Scientist: The target is a FeoA family protein from Balneolaceae: MLLSDMKKSGRGVVSSIAGKESRRLLEIGITPGCVIEVIRLAQMGFPVEVKVRGCLFSLQEEEARCIAIQV

The starting design is an 83-residue minibinder: MSEELEKRFGIRIKLGSQIVKTPIPLSEFKEVVEIIIKEYGLKIEYESVDEEKNTALVYASSKDISLDVGQNEDGTINIYLRR

Structure prediction before any mutation:
């Protein structure tokens, strides 16, 4: 599934990264094999607040759509 | 404004992703955010604060610039500035 498909908090393991927003994701350390935890969803569903390697980031819908995860 | 960030917090704002590894308290994080927002003329679009974990996250933007800035549990700060 894509990270953009998560509708509530939870955790997944990144399986692949693809799309035009992939550069930022790689820069902040979101890579295949890493654990990504959805901490909070905004009222409209995005941005989502995620935790990766102990660090918090906000991801917009187009960024979350670039991240495939296994839950 | 950027001079205040550097002198008080050791932060130099640049395009792209960066991390400030020197921990700061949440009150100082809020000052950092306010300084950046004022310097670039940004509007806060999303913010989240967890005082129990001492974490925060702010997304702010203008028509030309967006800012993602967050404070982690250990007090370090991630900054992502995009044009």
């Amino acid at each position: 599934m894509l990270l953009s498909d998560m509708k509530k908090s939870g955790r997944g393991v990144v399986s692949s990264i693809a799309g035009k927003e992939s550069r930022r994701l790689l820069e902040i350390g979101i890579t295949p094999g890493c654990v990504i935890e959805v901490i909070r969803l905004a009222q409209m569903g995005f941005p989502v607040e995620v935790k990766v390697r102990g660090c918090l980031f906000s991801l917009q819908e187009e960024e979350a759509r670039c991240i495939a995860i296994q839950v | 404004m950027s001079e205040e960030l550097e002198k008080r917090f050791g932060i130099r704002i640049k395009l792209g992703s960066q991390i400030v590894k020197t921990p700061i308290p949440l009150s100082e994080f809020k000052e950092v955010v306010e300084i950046i927002i004022k310097e670039y003329g940004l509007k806060i679009e999303y913010e989240s604060v967890d005082e129990e974990k001492n974490t925060a996250l702010v997304y702010a933007s203008s028509k030309d610039i967006s800012l993602d800035v967050g404070q982690n549990e250990d007090g370090t700060i991630n900054i992502y500035l995009r044009r």

Where do they meet?

Colleague: The binder's strands lie against target strand residues Cys55 to Ser58, with the target's Arg40, Glu49 and Lys51 and its helical Arg24 also involved. Every structure and change in binding here comes from a model's assessment of the interface, computed rather than measured.

Scientist: What does Ser48→Ile + Asp68→Asn + Tyr80→His do to the binder?

Colleague: It is predicted to impair binding. In the starting design, Ser48 hydrogen-bonds to target Arg40 and Glu49, Asp68 hydrogen-bonds to target Ser58 and forms a salt bridge with target Arg24, and Tyr80 rests against that arginine. Removing Asp68's charge may hurt, but this candidate cannot be placed reliably, so its contacts are unknown.

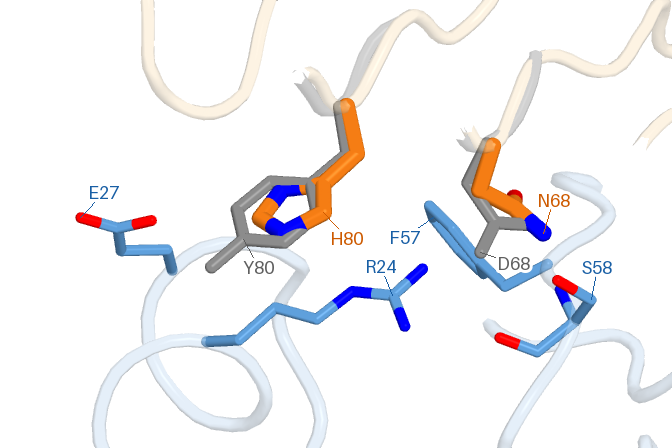
Asp68→Asn + Tyr80→His is overlaid on the earlier pose, with old side chains gray, new ones orange, and target Arg24, Glu27, Phe57 and Ser58 blue. The close-ups each come from a single predicted structure, whose polar contacts are dashed; some don't hold up in repeat predictions, and the text doesn't count them.

Scientist: From the start again, what about Gln18→Asn + Leu57→Phe + Tyr80→Trp?

Colleague: That is predicted to improve binding greatly, and it becomes the running best. Asn18 meets target Ile28 and Phe57, where glutamine had no lasting contact, and Trp80 reaches both while keeping target Arg24. Binder Phe57 retains leucine's contacts with target Glu49, Phe57 and Ser58 and adds Leu56. Elsewhere, Ser48 loses its hydrogen bonds and Tyr46 gains one to target Arg40. Larger rings plausibly cover the hydrophobic surface better, though no single edit can take the credit.

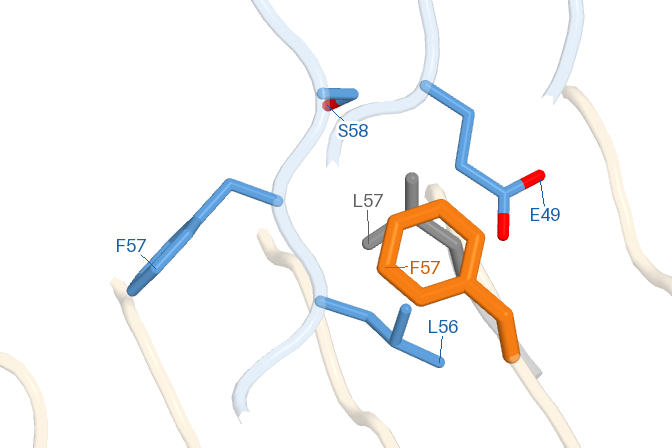
Binder Leu57→Phe appears with target Glu49, Leu56, Phe57 and Ser58.

Scientist: On that background, how does Val20→Ile + Tyr46→Lys + Asp68→Leu fare?

Colleague: It is computed to be very unfavorable. Val20 only grazes target Cys55, but Tyr46 hydrogen-bonds to target Arg40, and Asp68 to target Ser58. The new arrangement is uncertain, though lysine could repel the arginine, and leucine's side chain cannot form hydrogen bonds.

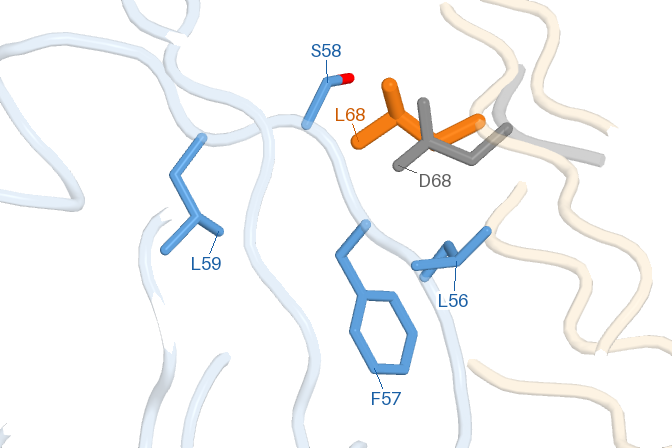
Asp68→Leu is overlaid on the earlier pose beside target Leu56, Phe57, Ser58 and Leu59.

Scientist: And Ser17→Ala alone?

Colleague: This is a better predicted binder and the new running best. Neither side chain at this loop position holds a contact with the target, so the interface does not explain the gain.

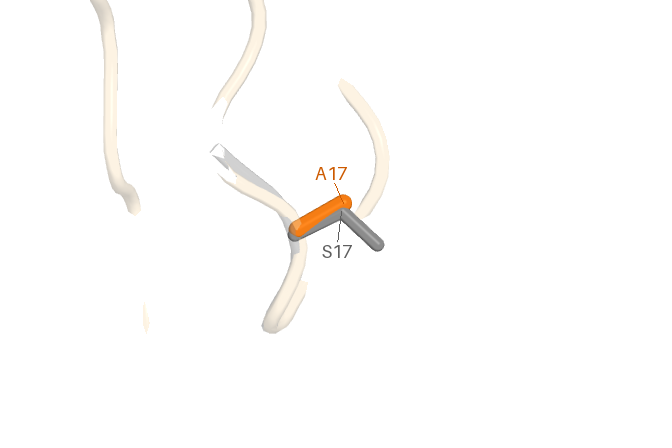
Ser17→Ala is shown, with no target residue near enough to draw.

Scientist: What happens with Met1→Pro + Glu45→Met + Ile65→Leu?

Colleague: The edits are predicted to be tolerated, with binding about unchanged, and are not kept. These loop and strand positions stay off the interface, although Trp80 loses contact with target Leu59.

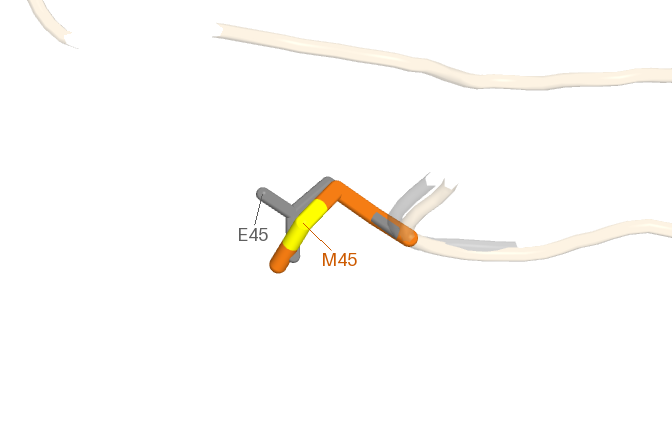
Glu45→Met is shown without nearby target residues.

Scientist: What about binder Phe57→Tyr?

Colleague: It is predicted to destabilize the complex severely. The phenylalanine sits against target Glu49, Leu56, Phe57 and Ser58, while the tyrosine candidate has no dependable placement. Perhaps the added hydroxyl lacks room or a polar partner there.

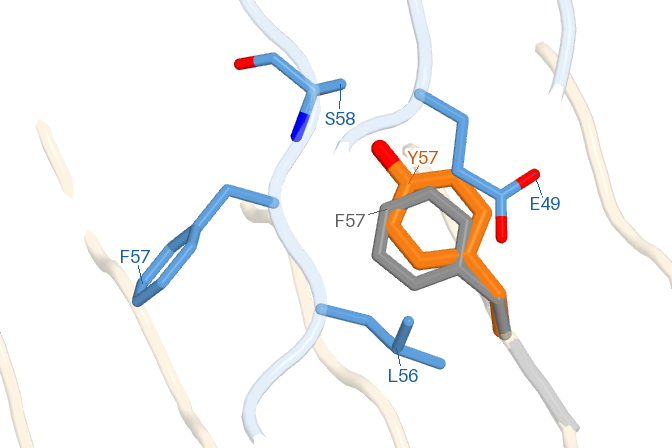
Binder Phe57→Tyr is overlaid on the earlier pose with target Glu49, Leu56, Phe57 and Ser58.

Scientist: How about Met1→Pro + Pro23→Leu + Ser61→Lys?

Colleague: That gives a far poorer predicted binder. None of these positions engages the target before or after, yet Asn18 loses target Ile28 and Phe57, and Arg82 loses a hydrogen bond to target Ser58. The effect seems indirect.

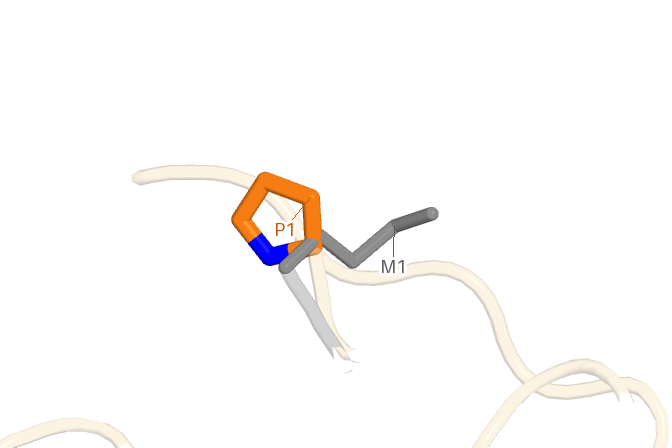
Met1→Pro appears with no target residue in range.

Scientist: And Ser48→Glu + Tyr59→Trp + Asn72→Leu?

Colleague: Together they are predicted to be highly damaging. Ser48 brushes target Glu49, Tyr59 lies against target Pro47 and Ser58 and hydrogen-bonds to Gln60, and Asn72 meets target Gly54. The new contacts are unresolved, but an acid beside Glu49 and the loss of tyrosine's hydroxyl are both possible costs.

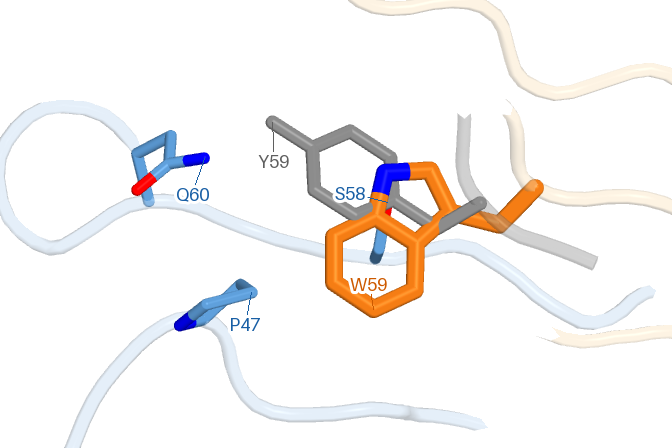
Tyr59→Trp is shown with target Pro47, Ser58 and Gln60.

Scientist: What comes of Tyr46→Ile + Asn72→Ala + Asn78→Ala?

Colleague: This candidate is predicted to impair binding sharply, and its position on the target is unclear. Asn72 normally touches target Gly54, while Tyr46 hydrogen-bonds to target Arg40 and Asn78 to the backbone of target Leu56. The smaller, nonpolar side chains cannot supply those bonds, which may account for the loss.

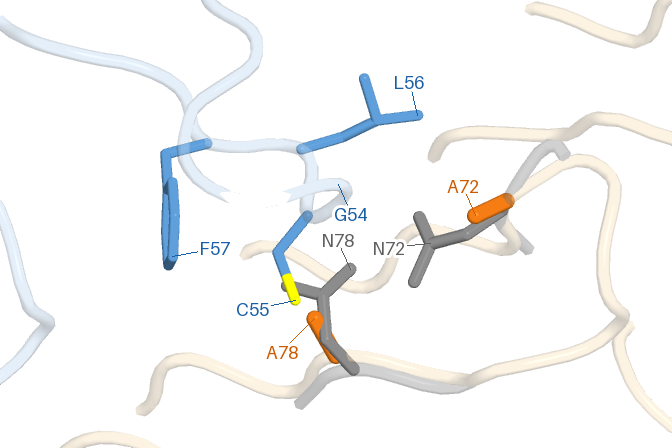
Asn72→Ala + Asn78→Ala is overlaid on the earlier pose near target Gly54, Cys55, Leu56 and Phe57.

Scientist: And Tyr46→His + Ser48→Thr + Arg82→Phe?

Colleague: The combination is computed to be strongly unfavorable, with no trustworthy bound structure. Arg82 hydrogen-bonds to the side chain and backbone of target Ser58, despite lying near the like charge of target Arg24. Phenylalanine would remove the bonds along with the repulsion. The other edits, beside target Arg40 and Glu49, could also contribute.

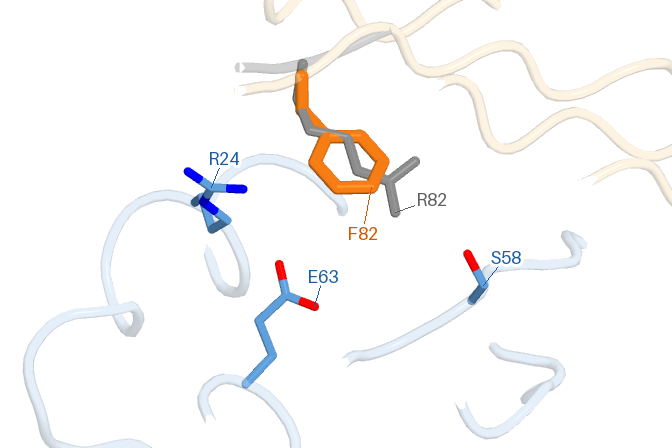
Arg82→Phe is overlaid on the earlier pose with target Arg24, Ser58 and Glu63.

Scientist: What does Pro23→Leu do by itself?

Colleague: Even alone, it is predicted to be very damaging. Neither residue contacts the target steadily, but binder Phe57 loses its packing against target Ser58, and Arg82 trades a hydrogen bond to that serine for a salt bridge with target Glu63. Proline's rigidity may hold this loop in a shape that supports the binding face.

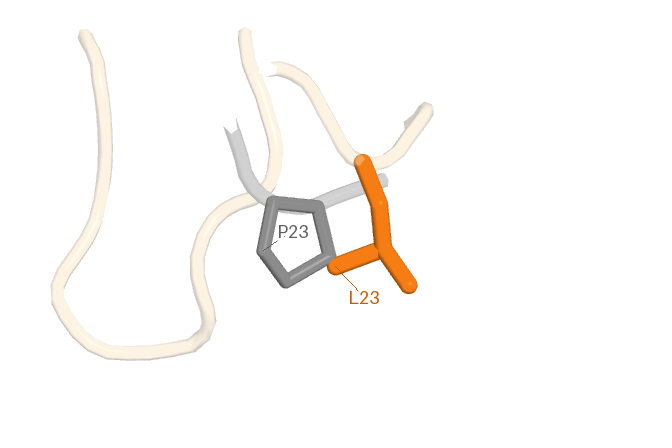
Pro23→Leu is drawn with no target residue close by.

Scientist: How does Lys7→Arg + Ile65→Leu + Gln71→Phe fare?

Colleague: It is predicted to stabilize the complex, and all three edits join the running best. Positions 7 and 65 remain off the interface, and position 71 only skims target Leu56 with either side chain. Elsewhere, Tyr46 and Ser48 gain hydrogen bonds to target Glu49, and Lys53 gains a salt bridge with target Glu37. These may explain the gain, but which edit brings them about is unknown.

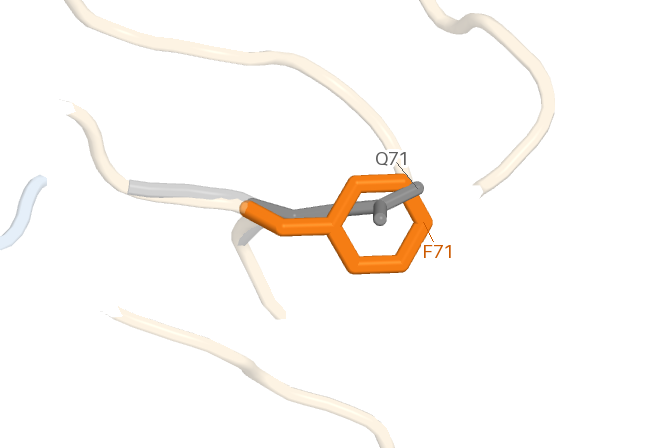
Gln71→Phe is shown, with no target residue close enough to include.

Scientist: From there, what about Thr22→Glu?

Colleague: It yields a much poorer predicted binder that cannot be positioned with confidence. Thr22 is a loop residue with no persistent target partner, so the contacts offer no reason.

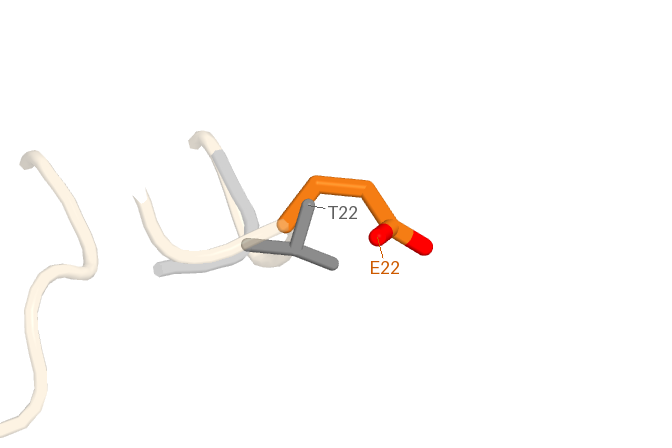
Thr22→Glu is overlaid on the earlier pose without nearby target residues.

Scientist: And binder Phe57→Lys?

Colleague: That is predicted to impair binding heavily. Lysine reaches the same target residues, Glu49, Leu56, Phe57 and Ser58, and even hydrogen-bonds to Ser58. However, Arg82 loses a bond to that serine, and Lys53 loses its bridge to target Glu37. A flexible, charged chain is probably a weak substitute for a ring against hydrophobic neighbors.

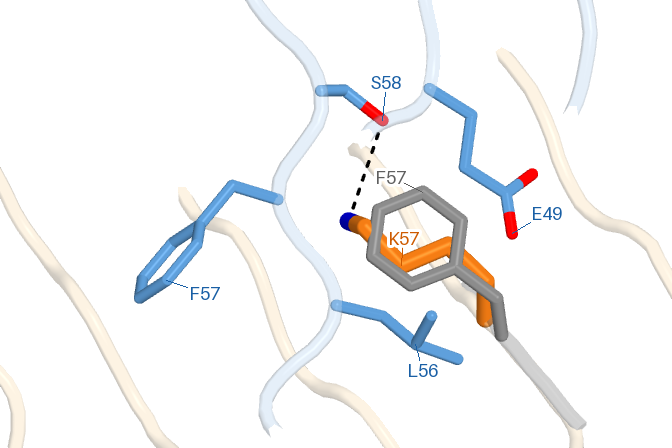
Binder Phe57→Lys appears among target Glu49, Leu56, Phe57 and Ser58.

Scientist: What about Ile37→Leu?

Colleague: The swap is computed to be highly unfavorable. This position in the binder's second helix has no stable target contact either way, yet the bridge from Lys53 to target Glu37 disappears. Different branching might disturb the binder's internal packing.

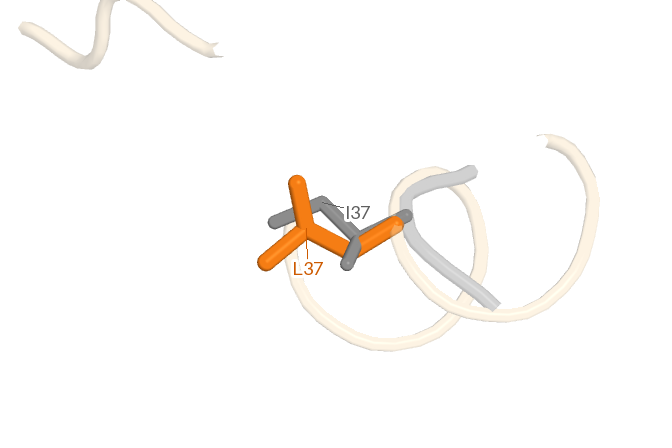
Ile37→Leu is shown with no target residue within reach.

Scientist: And Pro23→Leu + Ile37→Leu + Ser61→Lys together?

Colleague: They are predicted to destabilize the complex greatly. All stay off the interface, but Asn18 parts from target Ile28 and Phe57, and Tyr46 loses its bond to target Glu49. New contacts from Asn72 to target Cys55 and Arg82 to target Glu63 apparently fail to compensate.

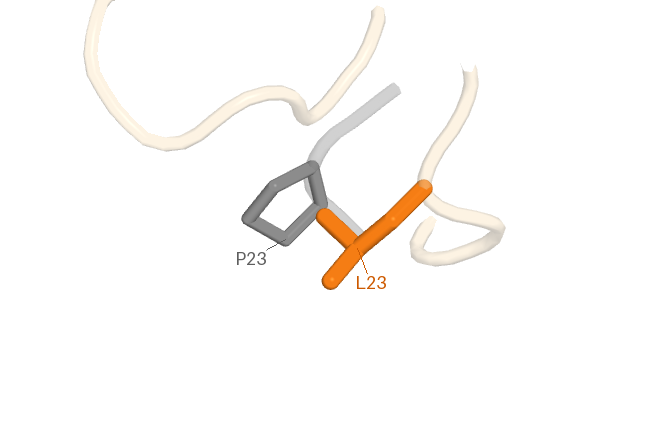
Pro23→Leu is shown in this combination, without nearby target residues.

Scientist: What does binder Phe57→Thr give?

Colleague: A far poorer predicted binder, with no well-defined placement. Small, polar threonine probably cannot cover the surface that the ring spans across target Glu49, Leu56, Phe57 and Ser58.

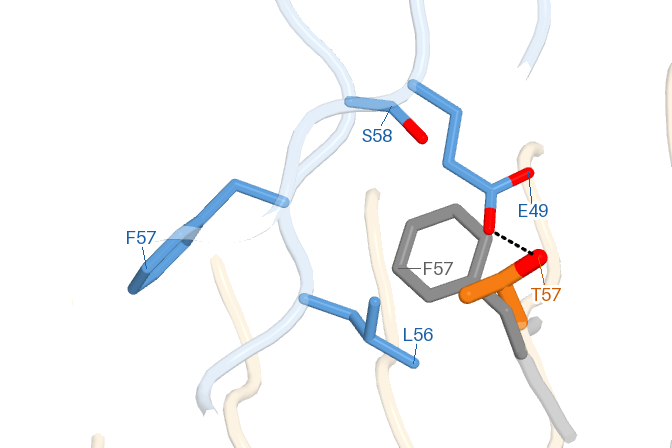
Binder Phe57→Thr is drawn with target Glu49, Leu56, Phe57 and Ser58.

Scientist: How about Ala17→Leu?

Colleague: It is predicted to be severely damaging. Unlike alanine, leucine reaches target Ile28, and Arg82 gains contacts with target Arg24 and Glu63. But Asn18 loses target Ile28 and Phe57, and Tyr46 loses its bond to target Glu49. The bulkier residue may displace its neighbor, so an added contact need not help.

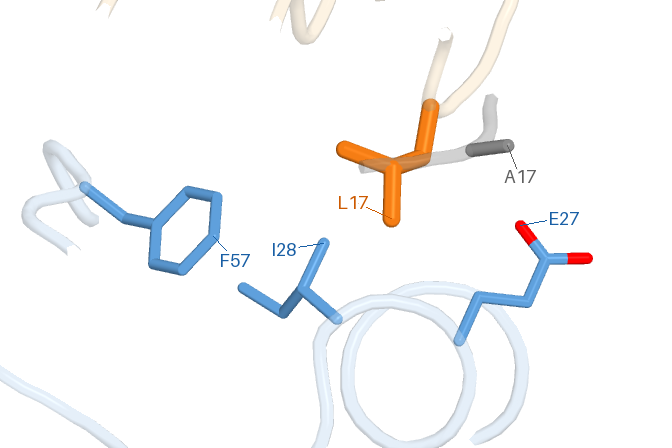
Ala17→Leu appears beside target Glu27, Ile28 and Phe57.

Scientist: And Ala17→Asp + Lys53→Glu + Arg82→Gln?

Colleague: This set is computed to be very unfavorable, and its contacts cannot be assigned. Glu53 would put a like charge where lysine pairs with target Glu37, Gln82 might not reproduce arginine's bonds to target Ser58, and Asp17 adds charge where alanine had no partner. Their separate effects are unknown.

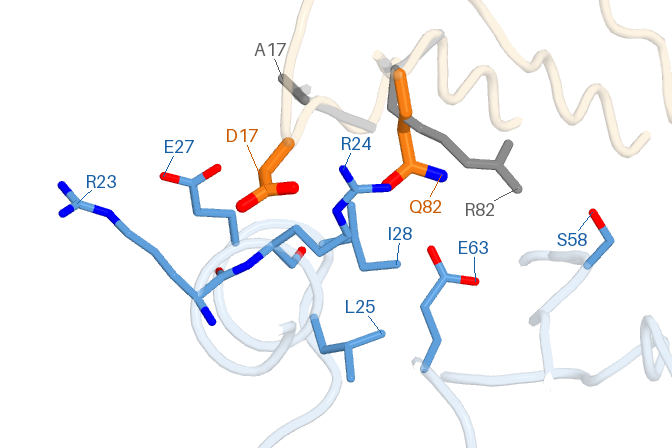
Ala17→Asp + Arg82→Gln is overlaid on the earlier pose with target Arg23, Arg24, Leu25, Glu27, Ile28, Ser58 and Glu63.

Scientist: Which design is best overall?

Colleague: The one carrying Lys7→Arg + Ser17→Ala + Gln18→Asn + Leu57→Phe + Ile65→Leu + Gln71→Phe + Tyr80→Trp. It is a far better predicted binder than the start, with a confidently modelled interface: MSEELERRFGIRIKLGANIVKTPIPLSEFKEVVEIIIKEYGLKIEYESVDEEKNTAFVYASSKDLSLDVGFNEDGTINIWLRR

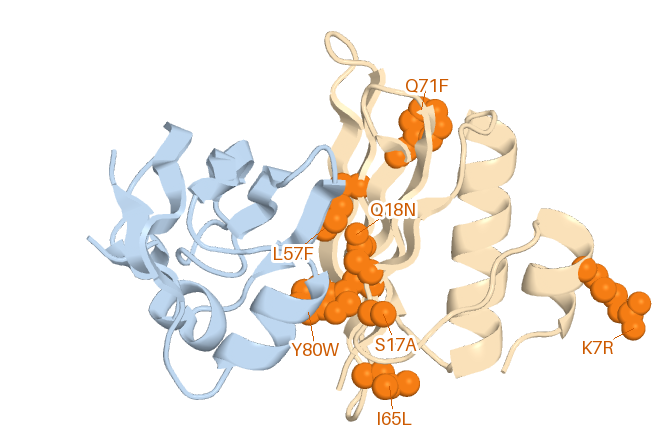
The final complex shows the target in pale blue and the binder in pale orange, with side chains changed from the start as orange spheres.

Scientist: So what does this target want from a binder?

Colleague: The predictions favor aromatic cover for target Ile28, Leu56 and Phe57, supplied by binder Phe57 and Trp80, with Asn18 alongside. Position 57 has the clearest evidence, since tyrosine, lysine and threonine each do far worse than phenylalanine.

Around that center they favor polar partners: Asp68 and Arg82 for target Ser58, Asn78 for the backbone of target Leu56, Tyr46 and Ser48 for target Glu49, and Tyr59 for target Gln60. Lys53 and Glu73 complement the charges of target Glu37 and Lys51. These preferences are less certain, resting on modelled contacts and combined edits.

The predictions also favor alanine at 17 and keeping Thr22, Pro23 and Ile37, although none holds a target contact. They argue against bulk at 17, stripping out the polar partners, and assuming that a residue away from the interface is free to change.